Mutating a minibinder against chorismate lyase

Target, chorismate lyase from an unclassified Kitasatospora (possibly one domain of it): MPSTTTATGIPAHAFADPFTRRLLGRTASTTAQLEERLGTRLRLRLIDQRLVVPDPPAQEAHLVRRTELRTPEGLVVSRNLVLGRLPEQQELTEIVTGLTEPLGRALAAHGITEHRTPLGVSLSRWPDGTTAVRRRYLLRIGQEAPLYVLELFNPAVVPATPADSTPDDTTPADTTPADTSRWAA

Starting binder, 64 residues: SKDDVLRFIRDLARNKGEAFRRFIDELVEILKDFDNVEEILEFLRTQGLERILRKVLDYLRRNR

Structure prediction before any mutation:
């Protein structure tokens, strides 16, 4: 019997734009795909980062990190949330909490293999109110506990336009910007 | 039910410091995207949130 988890996300073929479909249909580094489309290197902006011990007396810190990827001209291409247990290896901790390089580029530059387990695609709102693609996955590096990643994409770069043959409730106009409000601070 | 579990997790932040409360707020928003309690439990386990997981399991046992 198939798992109910197969019904949690919008499939890539529900989007009209070919780049959106390719981005969502691959496990490749998000940063590299965006850079290829835009023809430019993206820069990281750290919005907020916290280390929290969620339930004392447990000592394991968890990361909550919000970043943006931007073009050199200042266009915000994506807004990202990372949440999870801080890596035990110091090199990985430095990469994951890094201030200047997008995570995908930093991992590749260090020759670090990572695996991404998709959690689903949904719709949300970009700060200007337009409909935006939202993607979630677990990022696993070696034996470390996986990191939860949520990506919200600028619709000017990753259009959320539905394919003509798939108008249904999975892309409702009433998707609220609740998740985007945490990035707008 | 899923809603009951999410409410329970949110209540764990009651009378706690701001850092923990903010973490729980983020966690609950993440957990809303899962379809059922089973997936929520698996996520908590996967993320190494063992004490929160244990509290949710105890809650579920008490409220059968």
């Amino acid at each position: 019997m198939p798992s109910t988890t197969t019904a949690t996300g919008i499939p890539a073929h529900a989007f009209a734009d070919p780049f959106t479909r390719r981005l969502l249909g691959r496990t490749a580094s998000t940063t590299a795909q965006l850079e290829e489309r835009l023809g430019t290197r993206l820069r990281l902006r750290l919005i907020d980062q916290r280390l929290v011990v969620p339930d004392p007396p447990a000592q394991e810190a968890h990361l909550v990190r919000r970043t943006e990827l931007r073009t050199p001209e200042g266009l915000v291409v994506s807004r990202n949330l990372v949440l999870g247990r801080l890596p035990e290896q110091q090199e990985l901790t430095e990469i994951v909490t890094g201030l200047t390089e997008p995570l995908g580029r930093a991992l590749a530059a260090h020759g670090i293999t990572e695996h991404r387990t998709p959690l689903g695609v949904s719709l949300s709102r970009w700060p200007d109110g337009t409909t935006a693609v939202r993607r979630r996955y677990l990022l696993r590096i070696g034996q470390e506990a996986p990191l939860y990643v949520l990506e919200l994409f600028n619709p000017a770069v990753v259009p959320a336009t539905p394919a003509d043959s798939t108008p249904d409730d999975t892309t409702p106009a009433d998707t609220t910007p609740a998740d985007t409000s945490r990035w707008a601070a | 039910s899923k809603d009951d579990v999410l409410r329970f997790i949110r209540d764990l932040a009651r009378n706690k410091g701001e850092a923990f409360r903010r973490f729980i707020d983020e966690l609950v928003e993440i957990l809303k995207d899962f379809d059922n309690v089973e997936e929520i439990l698996e996520f908590l386990r996967t993320q190494g949130l063992e004490r929160i997981l244990r509290k949710v399991l105890d809650y579920l046992r008490r409220n059968r």

The site is a face of target strands bearing Val52, His62, Val64, Leu81, Leu83 and Tyr148, along with Arg50, Arg66, Arg134 and Arg136. Loops contribute Pro54, Asp55 and Pro146. The binder, which is the first current lead, meets it mainly through helices 2 and 3 and the start of helix 4. All structures and effects on binding here are computational judgments, not measurements.

1. Q: Is Asp33Tyr predicted to undermine what the current lead does well against the target?

A: Yes, severely, and it is dropped. Binder Asp33, in helix 2, forms a salt bridge with target Arg134 and lies against Arg136. Tyrosine hydrogen-bonds to target Arg66 and touches Leu81, but holds Arg134 only through a backbone hydrogen bond. The binder shifts, and its Phe20 leaves target Pro54. A bulky neutral ring seems a poor substitute for an acid beside these arginines.

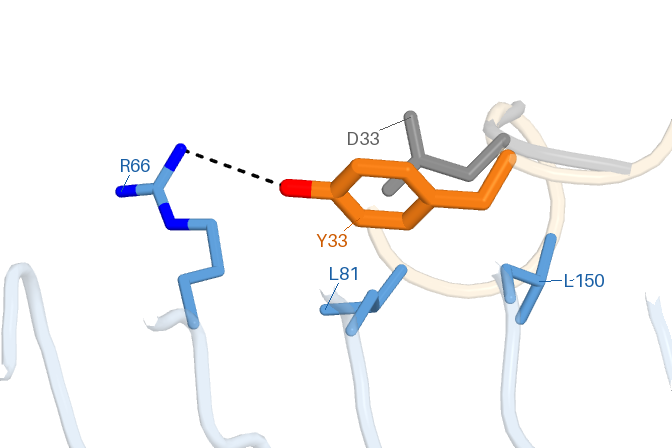
Asp33Tyr near target Arg66, Leu81 and Leu150, with the old binder laid onto the new pose, the old side chain gray, the new one orange and target residues blue. Throughout, dashed lines are the polar contacts of just the one model drawn; the text counts only contacts that most of the models share.

2. Q: Can Glu29Pro/Leu49Phe be regarded as beneficial for modelled engagement of the target?

A: No, it is detrimental, and the lead stays. Binder Glu29 has no steady target contact, and proline only grazes target Arg66. Phenylalanine at loop position 49 meets target Pro54 and His62, just as leucine does. The pose moves, again parting binder Phe20 from Pro54. Proline may distort helix 2, since it cannot donate a backbone hydrogen bond, but neither mutation is tested alone.

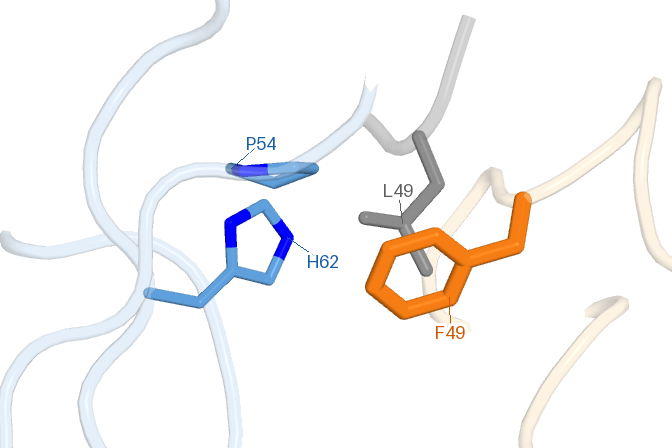
Leu49Phe beside target Pro54 and His62.

3. Q: Could you say whether Phe43Val is a favourable change for predicted binding?

A: No, it is unfavourable and is set aside. Both side chains reach from helix 3 to target Tyr148. With valine, however, the binder repositions: its Phe34 gains contact with Tyr148, while its Thr46 leaves target Pro146 and its Lys55 loses a salt bridge to target Asp55. The larger ring probably helps seat helix 3.

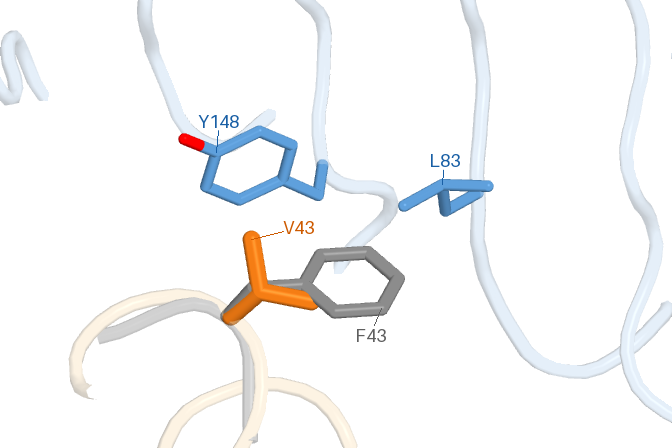
Phe43Val near target Leu83 and Tyr148, with the old binder laid onto the new pose.

4. Q: The Asp35Pro mutant and the current lead are predicted to bind about equally. True or false?

A: False; the mutant is expected to bind worse and is discarded. Binder Asp35, in the loop after helix 2, makes no lasting target contact, whereas proline rests against target Arg134. The pose shifts, giving binder Glu26 a salt bridge to target Arg50 but costing the contact between binder Phe20 and target Pro54. A stiffer loop may position the helices less well.

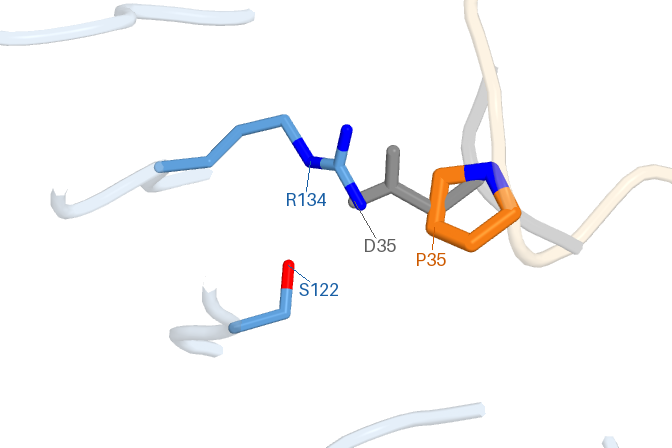
Asp35Pro near target Ser122 and Arg134, with the old binder laid onto the new pose.

5. Q: Is Ala19Asn expected to undermine the current lead's hold on the target?

A: No, it builds on it, and this mutant becomes the current lead. Binder Ala19, in helix 2, only brushes target Val52. Asparagine hydrogen-bonds to target Arg50. Its amide oxygen is a natural partner for arginine, so the gain plausibly comes from adding a polar contact where a methyl group does little.

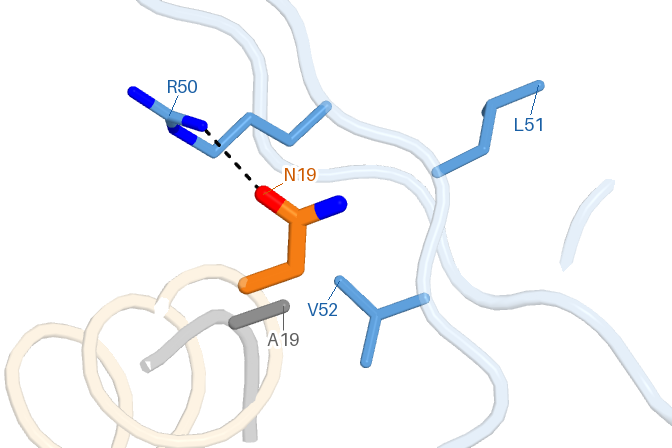
Ala19Asn beside target Arg50, Leu51 and Val52.

6. Q: Does Ile30Val/Asp33Glu benefit predicted engagement of the target?

A: No, it is detrimental, so the lead is unchanged. In helix 2, binder Ile30 touches target Leu81, Leu83 and Tyr148, while the shorter valine reaches only Tyr148. Glutamate at 33 preserves the salt bridge to target Arg134 and the contact with Arg136, though with a longer, more flexible side chain. This mutant alone cannot show which mutation is responsible.

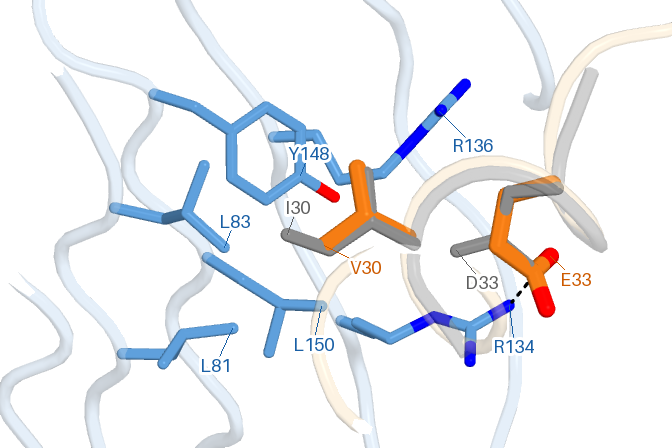
Ile30Val/Asp33Glu among target Leu81, Leu83, Arg134, Arg136, Tyr148 and Leu150.

7. Q: Would you call Glu39Gln/Gln47Ser favourable for modelled binding?

A: No, it is strongly unfavourable and is dropped. Binder Glu39 has no steady partner on the target, and glutamine there merely skims target Ala7. Binder Gln47, at the end of helix 3, makes backbone-mediated hydrogen bonds with target His62 and Pro146, whereas serine keeps no stable contact. The small serine probably leaves this spot unfilled, although the paired mutations prevent a firm verdict.

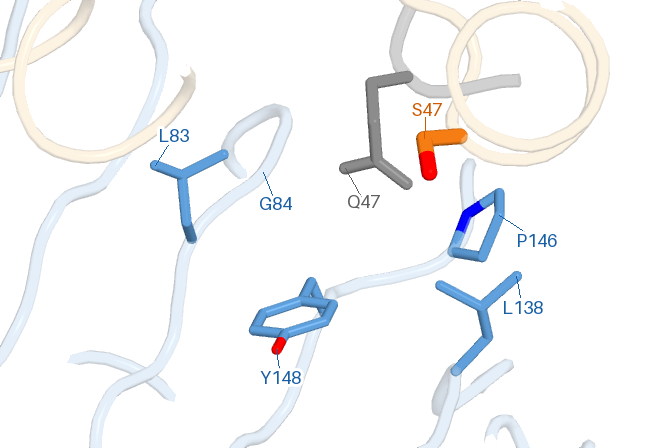
Gln47Ser near target Leu83, Gly84, Leu138, Pro146 and Tyr148.

8. Q: Asp33Glu/Phe43Asn leaves predicted binding about the same. True or false?

A: False; the mutant fares far worse and is not kept. In the lead, binder Asp33 pairs with target Arg134 and binder Phe43 lies against target Tyr148. The mutant cannot be placed reliably, so it offers no new contacts to read. Losing the ring at 43 may contribute, as the Phe43Val result suggests, but Asp33Glu could share the blame.

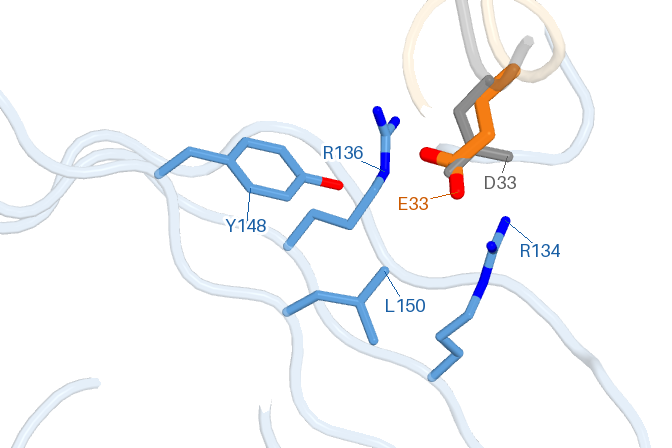
Asp33Glu near target Arg134, Arg136, Tyr148 and Leu150, with the mutant laid onto the earlier design's pose.

9. Q: In the prediction, does Glu26Thr undermine what the current lead does well?

A: No, it builds on it and joins Ala19Asn in the current lead. Binder Glu26, in helix 2, touches target Val64 and forms a salt bridge with Arg66. Threonine gives up that bridge but nestles against Val64, Leu81 and Leu83. A compact, branched side chain with a methyl group apparently suits this hydrophobic patch better than a long charged one.

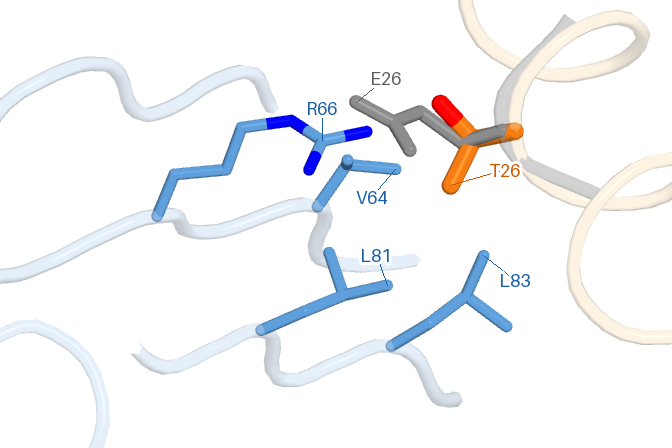
Glu26Thr beside target Val64, Arg66, Leu81 and Leu83.

10. Q: Can Phe23Arg/Glu39Val be counted as beneficial for predicted binding?

A: No, it is highly detrimental, and the lead stands. Binder Phe23, in helix 2, sits among target Val52, Pro54, His62, Val64 and Leu83, while binder Glu39 has no steady target contact. No trustworthy arrangement emerges for the mutant. Putting a charge into that largely nonpolar hollow is the likelier cause, though it is not isolated.

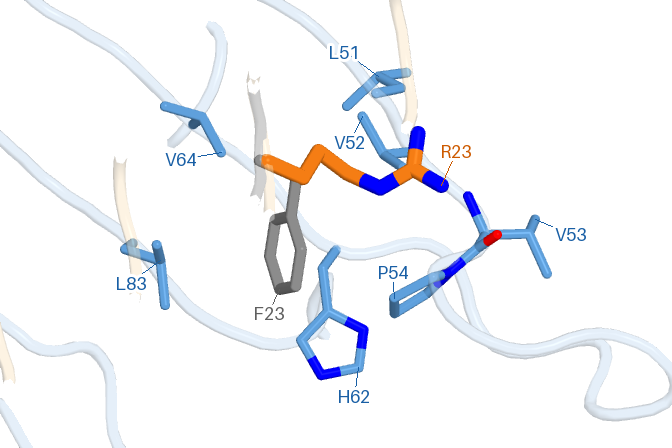
Phe23Arg near target Val52, Pro54, His62, Val64 and Leu83, with the mutant laid onto the earlier design's pose.

11. Q: Could you say whether Glu50Arg is predicted to be a favourable change?

A: It is neutral, neither favourable nor harmful, and is not adopted. Binder Glu50, in helix 4, holds no steady contact with the target. Arginine there gains a backbone hydrogen bond with target Asp55. That even a charge reversal matters so little suggests a peripheral position.

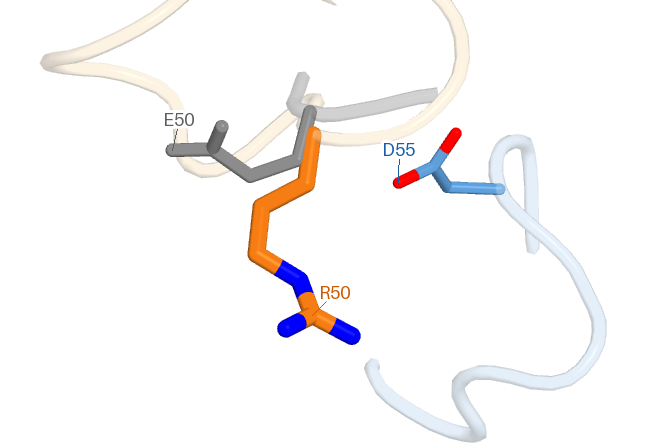
Glu50Arg beside target Asp55.

12. Q: The Gln47Leu/Arg51Ser mutant and the current lead are expected to bind about equally. True or false?

A: False; the mutant is predicted to bind better, and both mutations enter the current lead. At binder position 47, leucine trades glutamine's hydrogen bonds for light contact with a stretch of target that includes Leu83, Gly84, Leu138, Pro146 and Tyr148. In helix 4, binder Arg51 lies against target Asp55 and Pro57 and hydrogen-bonds to the backbone of Pro56; serine instead hydrogen-bonds to Asp55.

Elsewhere, binder Asn19 adds a hydrogen bond to the backbone of target Leu51 and binder Phe20 gains target Val52, while binder Phe23 and Leu49 leave target Pro54. Leucine may suit its mostly nonpolar surroundings, and serine may let the binder settle, but the credit cannot be divided.

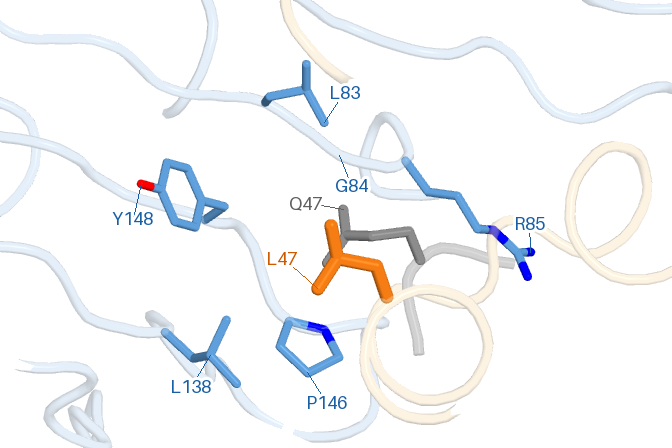
Gln47Leu among target Leu83, Gly84, Arg85, Leu138, Pro146 and Tyr148.

13. Q: Is Ile30Val/Glu50Arg predicted to undermine the current lead?

A: No, it keeps pace, but does not replace the lead. Valine at binder position 30 retains target Tyr148 and loses Leu81 and Leu83. Arginine at binder position 50, where glutamate has no steady partner, forms a salt bridge with target Glu60 but also approaches the like-charged Arg85. Binder Asp33 loses a salt bridge to target Arg136. These changes may offset one another, or each may matter little.

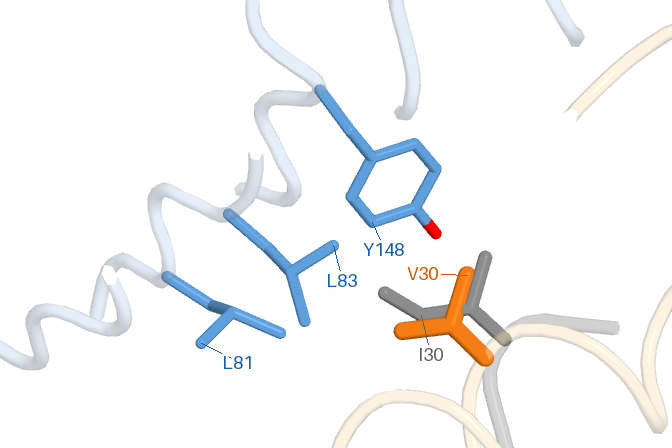
Ile30Val beside target Leu81, Leu83 and Tyr148.

14. Q: Can Phe20Leu be regarded as beneficial for computed engagement of the target?

A: No, it is inconsequential, and the lead keeps Phe20. From helix 2, both phenylalanine and leucine rest on target Val52 and Pro54. Hydrophobic cover seems to be enough here, with no need for an aromatic ring.

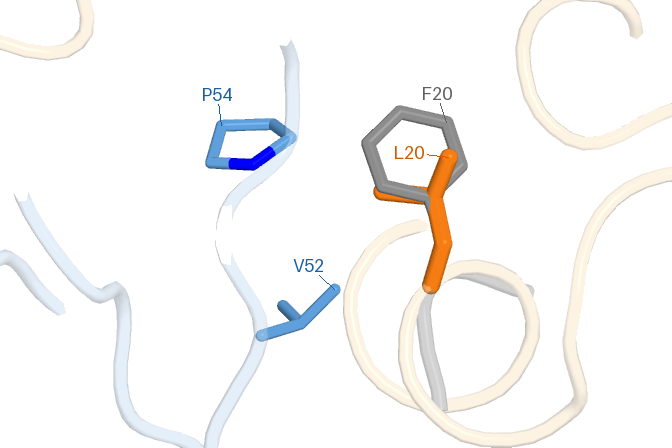
Phe20Leu beside target Val52 and Pro54.

15. Q: Would you call Ile30Val on its own favourable for predicted binding?

A: It is neutral, so the lead retains Ile30. Valine again keeps target Tyr148 while losing Leu81 and Leu83, perhaps cheaply because binder Thr26 also covers those leucines. This casts suspicion on Asp33Glu in mutant 6, although that earlier lead lacked Thr26 and may have depended more on isoleucine.

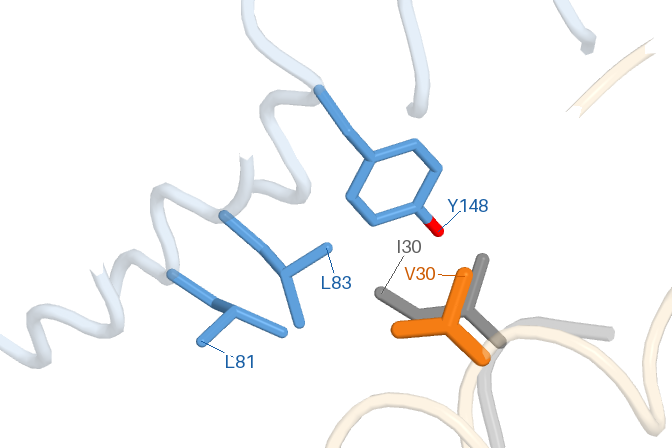
Ile30Val with target Leu81, Leu83 and Tyr148.

The best design overall is mutant 12, carrying Ala19Asn/Glu26Thr/Gln47Leu/Arg51Ser. It is predicted to bind far better than the starting binder, with a confidently modelled interface.

Final sequence: SKDDVLRFIRDLARNKGENFRRFIDTLVEILKDFDNVEEILEFLRTLGLESILRKVLDYLRRNR

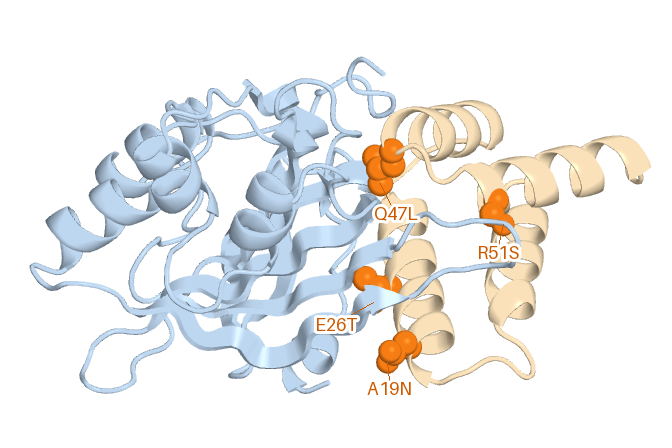
The final complex, with the target pale blue, the binder pale orange and side chains that differ from the start as orange spheres.

What does this target want from a binder? The predictions favor a largely hydrophobic core along helix 2. Binder Phe23 lies among target Val52, His62, Val64 and Leu83, and a compact threonine at 26 covers Val64, Leu81 and Leu83, supported by binder Leu27 and Ile30. Position 20 accepts phenylalanine or leucine, and in the final design position 30 accepts isoleucine or valine. On helix 3, the predictions favor keeping Phe43 against target Tyr148.

Around that core they favor polar partners: binder Asn19 for target Arg50, Asp33 for Arg134 and Arg136, and Lys55 for Asp55. Binder Leu47 and Ser51 are favored as a pair, while position 50 takes either glutamate or arginine.

They argue against tyrosine at binder position 33, valine at 43 and proline at 35. Arginine at 23, proline at 29, glutamate at 33, asparagine at 43 and serine at 47 are also best avoided, with less certainty, since each appears only alongside another mutation.